How does a small helical protein grip a surface that mixes greasy patches with charges and hydroxyl groups? The site on this gamma-glutamylcyclotransferase family protein from Nautiliaceae poses that problem: aromatic rings and leucines lie among serines, lysines and acids, and covering a polar group usually costs energy unless it gets a partner.

Target sequence: MTVFVYGSLKQNKKLHDFLKNAEFLGKAVTCKKYPLILSPSGWYPYLLNIPNTGFNIKGEVYKINYNLLKKLDRLEEVPFYYKRKRICVKINSKSISAWVYFYAGNKKFLVKDLIEEF

Starting binder, 65 residues: QDLFDFIQERFRLLGASAKSDEERYIYRAAYLRALDQGLTVDEIEAAFRANPNKLENVWRALRRQ

All structures and binding effects here are computed from modelled interfaces, not measured. Each trial mutates the baseline, the best binder so far.

## Trial 1

What does A30G/L32F/Q37R/W59F do, mostly within the binder's second helix?

Result: The set is predicted to be harmful, and the binder cannot be placed reliably. In the baseline, L32 rests against target W43 and Y44, while Q37 hydrogen-bonds to target Y46, Y81 and Y103. Larger replacements may not fit, and glycine may loosen the helix.

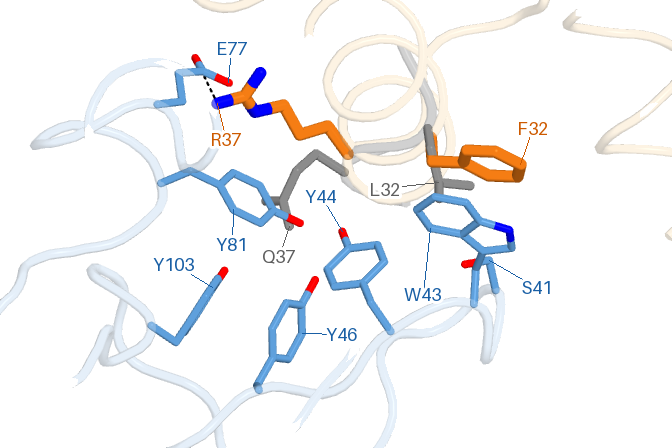
Q37R and L32F near target W43, Y44, Y46, Y81 and Y103, with old side chains gray, new ones orange and target residues blue. Throughout, dashed lines are the polar contacts of just the one model drawn; the text counts only contacts that most of the models share.

## Trial 2

How does I26M/Q37E, on the same helix, fare?

Result: The predicted effect is negative, with no dependable pose. Binder I26 fits against target F18, R74 and L75, where flexible methionine may sit less snugly. Glutamate keeps Q37's shape but brings a charge among the target's tyrosines.

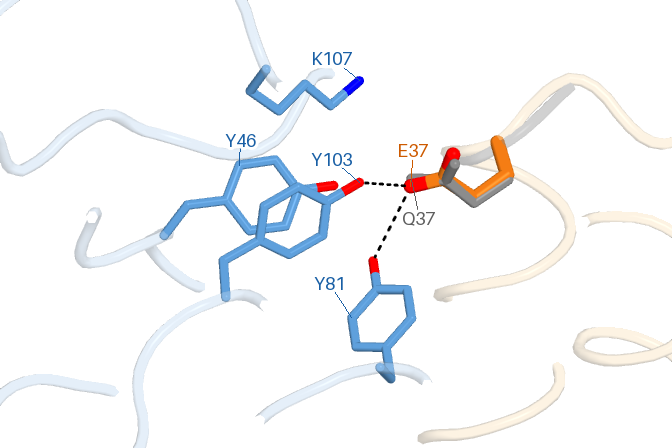
Q37E near target Y46, Y81 and Y103.

## Trial 3

What about the smaller side chains of D2S/L32G?

Result: They are predicted to be harmful, and the pose becomes uncertain. Serine cannot reproduce binder D2's salt bridge to target K14, and glycine removes the side chain that covered target W43 and Y44.

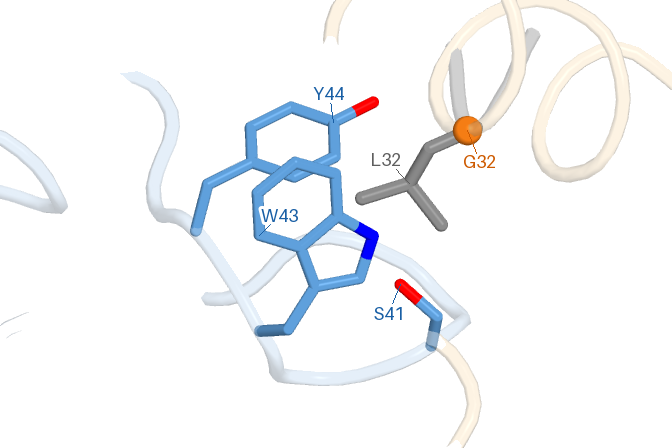
L32G near target W43 and Y44.

## Trial 4

What happens when D2W/R33H introduces rings?

Result: The predicted effect is negative, and no convincing complex emerges. Binder R33 forms salt bridges with target E76 and E77 and hydrogen-bonds to the target's L75 backbone. Shorter, mostly neutral histidine probably cannot do likewise, and the binder loses D2's charge too.

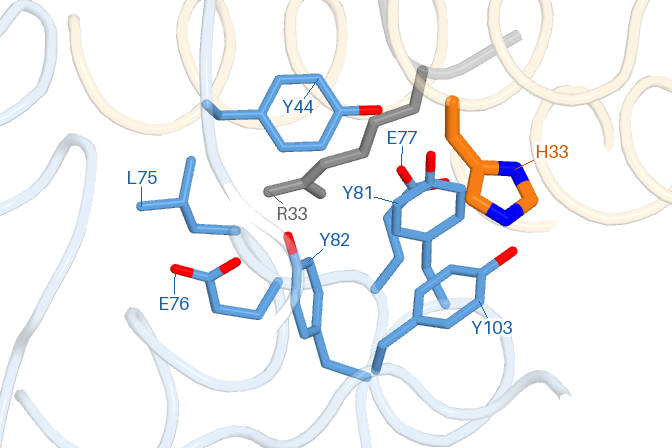
R33H on the earlier pose, near target L75, E76 and E77.

## Trial 5

How does the binder respond to I26S/R33L/D36V/W59Y?

Result: The set is predicted to be very harmful, leaving no trustworthy pose. Binder D36 hydrogen-bonds to target S39, S41 and Y44, which valine's side chain cannot do. Leucine likewise drops R33's charge, and serine shrinks a hydrophobic contact.

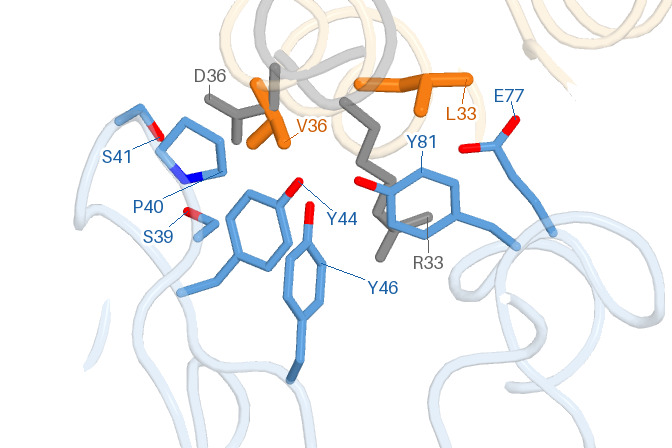
D36V and R33L on the earlier pose, near target S39, S41, Y44 and E77.

## Trial 6

What does the charge-preserving pair R33K/E45D do?

Result: It is predicted to be harmful, with the binder's placement in doubt. Binder E45 has no lasting target contact, so suspicion falls on R33K. Lysine lacks the flat guanidinium group that lets arginine engage several partners at once.

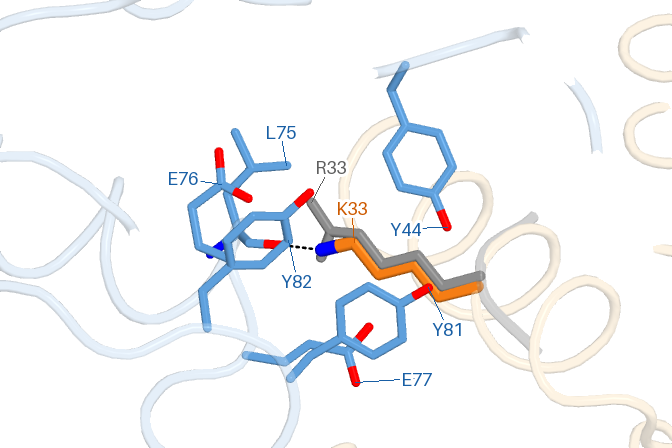
R33K near target L75, E76 and E77.

## Trial 7

What comes of E22Q/R28M/A47Y/N57G, spread across two helices and a loop?

Result: The predicted effect is positive, and this becomes the baseline. Binder Q22 still lies against target F18 and K71, trading a salt bridge to K71 for a hydrogen bond. The backbone of binder G57 gains a hydrogen bond to target E77, which also picks up packing from binder E56 while losing it from binder W59.

Glycine's flexibility may let the loop approach the target. Binder M28 and Y47 make no steady target contact, and no mutation can be credited alone.

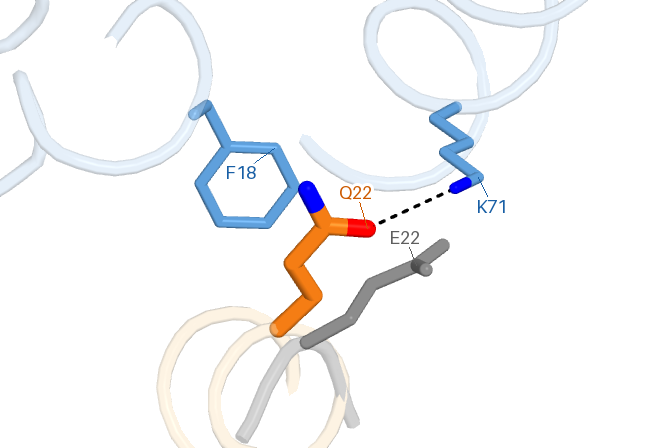
E22Q near target F18 and K71.

## Trial 8

How does F4L/D36Y/L55K/R60Y compare with the new baseline?

Result: It is predicted to be very harmful, and no pose is reliable. Tyrosine is probably too bulky for binder D36's niche beside target S39 and S41. Also altered are binder F4, which touches target K14 and L15, and binder R60, which leans on target F80.

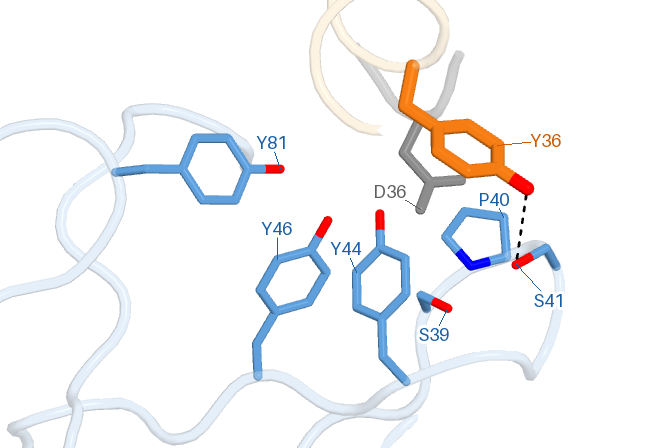
D36Y near target S39, P40, S41 and Y44.

## Trial 9

What does Q22W/Y25F/E56D/W59K bring?

Result: The predicted effect is strongly negative, with the complex left unresolved. Binder W59 covers target F80 and Y81 and hydrogen-bonds to target E77; lysine offers no comparable flat surface. Shortening binder E56 may also strain its salt bridge to target R74.

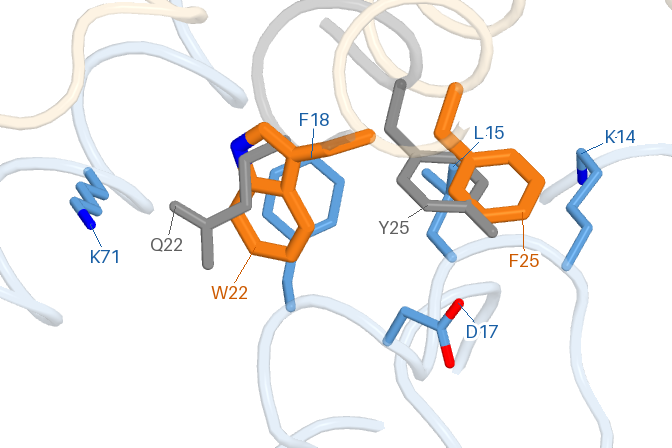
Y25F and Q22W near target L15, D17, F18 and K71.

## Trial 10

And L3W/Y25F/I26K/R33M, in the first two helices?

Result: This is predicted to be very harmful, and the binder finds no clear position. Methionine cannot pair with R33's acidic partners, target E76 and E77. Lysine at binder position 26 would put positive charge beside target R74.

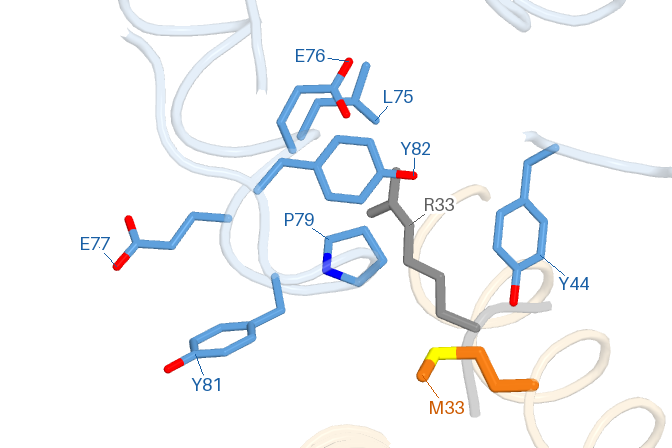
R33M near target L75, E76, E77 and Y81.

## Trial 11

How do the like-for-like swaps R33K/W59Y fare?

Result: Their predicted effect is strongly negative, without a credible pose. Binder R33 and W59 both contact target E77 and Y81, so changing both may undermine that patch from two sides.

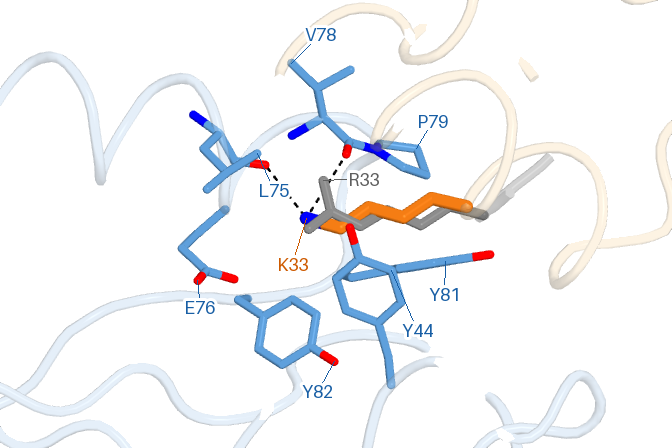
R33K near target L75, E76 and Y81.

## Trial 12

What follows from I26E/Q37Y in the second helix?

Result: The pair is predicted to be harmful. Binder E26 gains a salt bridge to target R74 but leaves target F18 and L75, and binder E23 loses its own bridge to R74. Binder Y37 has no steady contact where glutamine held target Y81. The new ion pair apparently does not repay these losses.

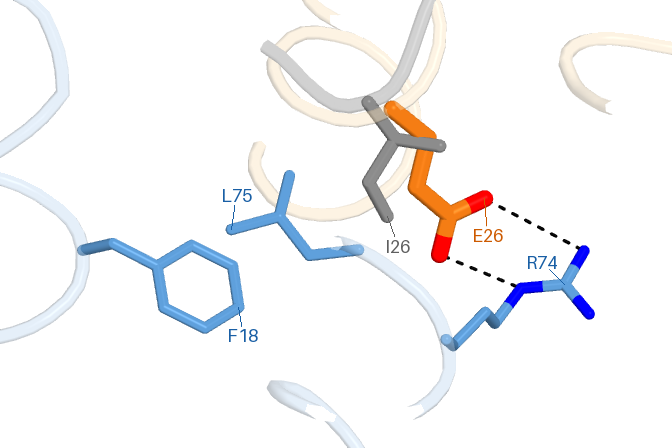
I26E near target F18, R74 and L75.

## Trial 13

What if F4V/Q22D/Y25E/I26E adds acids?

Result: The predicted effect is strongly negative, and the pose is indeterminate. Binder Q22, Y25 and I26 all surround target F18. Carboxylates suit that ring poorly and may repel one another, as well as target D17.

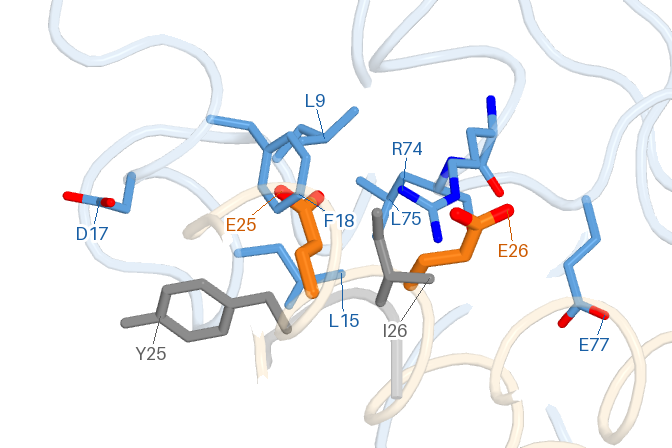
Y25E and I26E on the earlier pose, near target L15, D17, F18 and R74.

## Trial 14

Where does F4V/Y25N/A29V/Q37L lead?

Result: It is predicted to be harmful, and the binder shifts. Binder N25 abandons target L15, D17 and F18 for a hydrogen bond to the target's K14 backbone. Binder V29 now touches target L15, and binder V4 moves to target W43. Binder L37 keeps contact with target Y81 but loses the hydrogen bond. The new contacts seem a poor exchange.

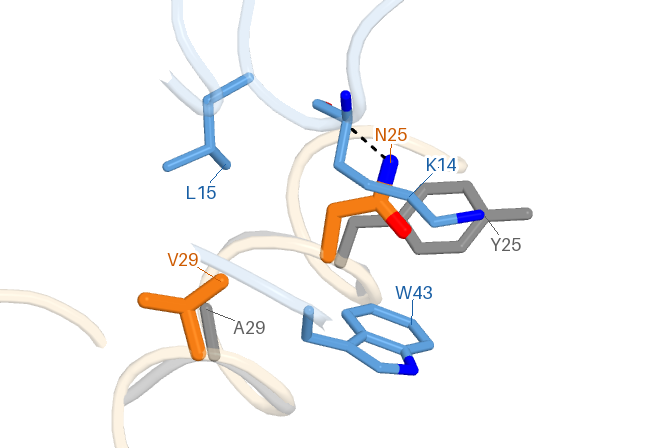
Y25N and A29V near target K14, L15 and W43, with the old binder laid onto the new pose.

## Trial 15

What is the effect of R33L/D36I/E56W/R60N?

Result: The prediction is strongly negative, with no well-defined complex. Hydrophobic side chains replace binder R33, D36 and E56, probably stranding the target's acids, serines and R74 without those polar partners.

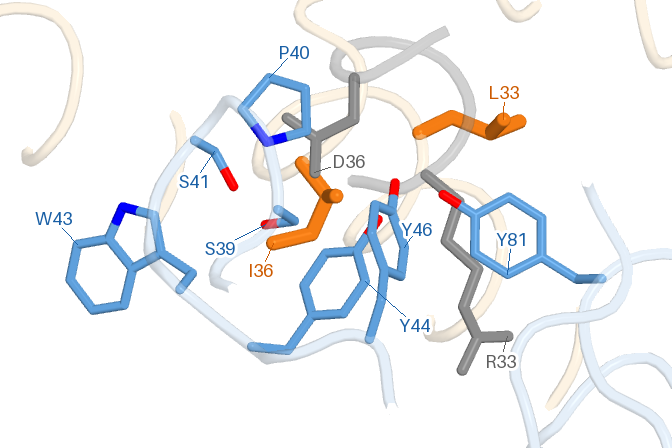
D36I and R33L on the earlier pose, near target S39, S41, Y44 and Y81.

## Trial 16

What about A16L/L39F, both in binder loops?

Result: The pair is predicted to be helpful and becomes the baseline. Neither position touches the target steadily, before or after. Binder Y25 loses its packing with target D17, as does binder E56 with target E77. The contacts do not explain the gain; better packing within the binder is one guess.

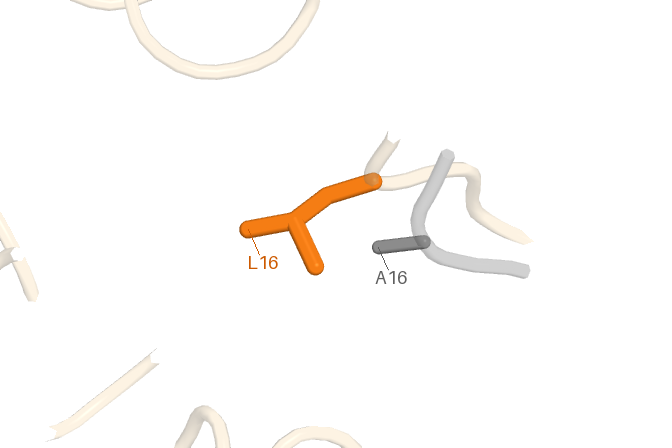
A16L, with no target residue close enough to draw.

## Trial 17

How does F4Y/I26V/D36K/E56A fare?

Result: It is predicted to be very harmful, and the pose cannot be trusted. Lysine replaces binder D36's compact hydrogen-bond acceptor with a long donor. Alanine removes binder E56's means of pairing with target R74, and valine trims the binder's I26.

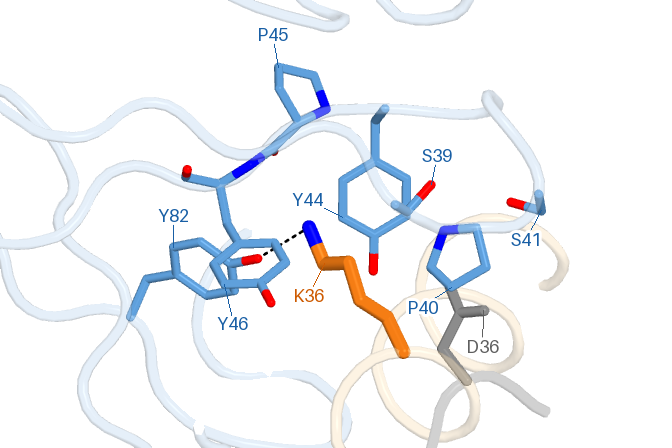
D36K near target S39, P40, S41 and Y44.

## What this target wants

The best design carries E22Q/R28M/A47Y/N57G and A16L/L39F. It is predicted to be far better than the start, with a confidently modelled interface.

Final sequence: QDLFDFIQERFRLLGLSAKSDQERYIYMAAYLRALDQGFTVDEIEAYFRANPNKLEGVWRALRRQ

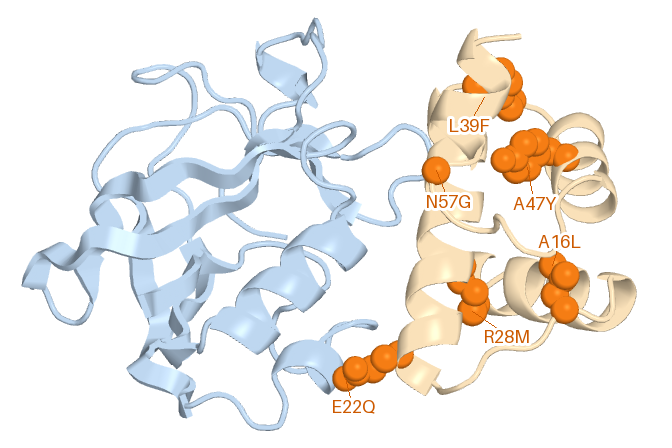
The final complex, with the target pale blue, the binder pale orange and side chains that differ from the start as orange spheres.

Mutations always came in groups, so preferences at single positions are inferences. The predictions favor a polar core on the binder's second helix: arginine at 33 for target E76, E77 and the L75 backbone, aspartate at 36 for target S39, S41 and Y44, and glutamine at 37 for target Y81 and Y103.

Around that core they favor fitted hydrophobic surfaces, with binder F4, Y25 and I26 covering the target's L15/F18 patch, binder L3 and L32 on target W43, and binder W59 on target F80 and Y81. At the edges, binder D2 pairs with target K14, binder E23 and E56 with target R74, and binder Q22 with target K71.

The predictions argue against making the polar core greasy, putting charges at binder positions 25 and 26, or assuming lysine can stand in for R33. Both predicted gains leave the core intact and change positions at the rim or away from the target.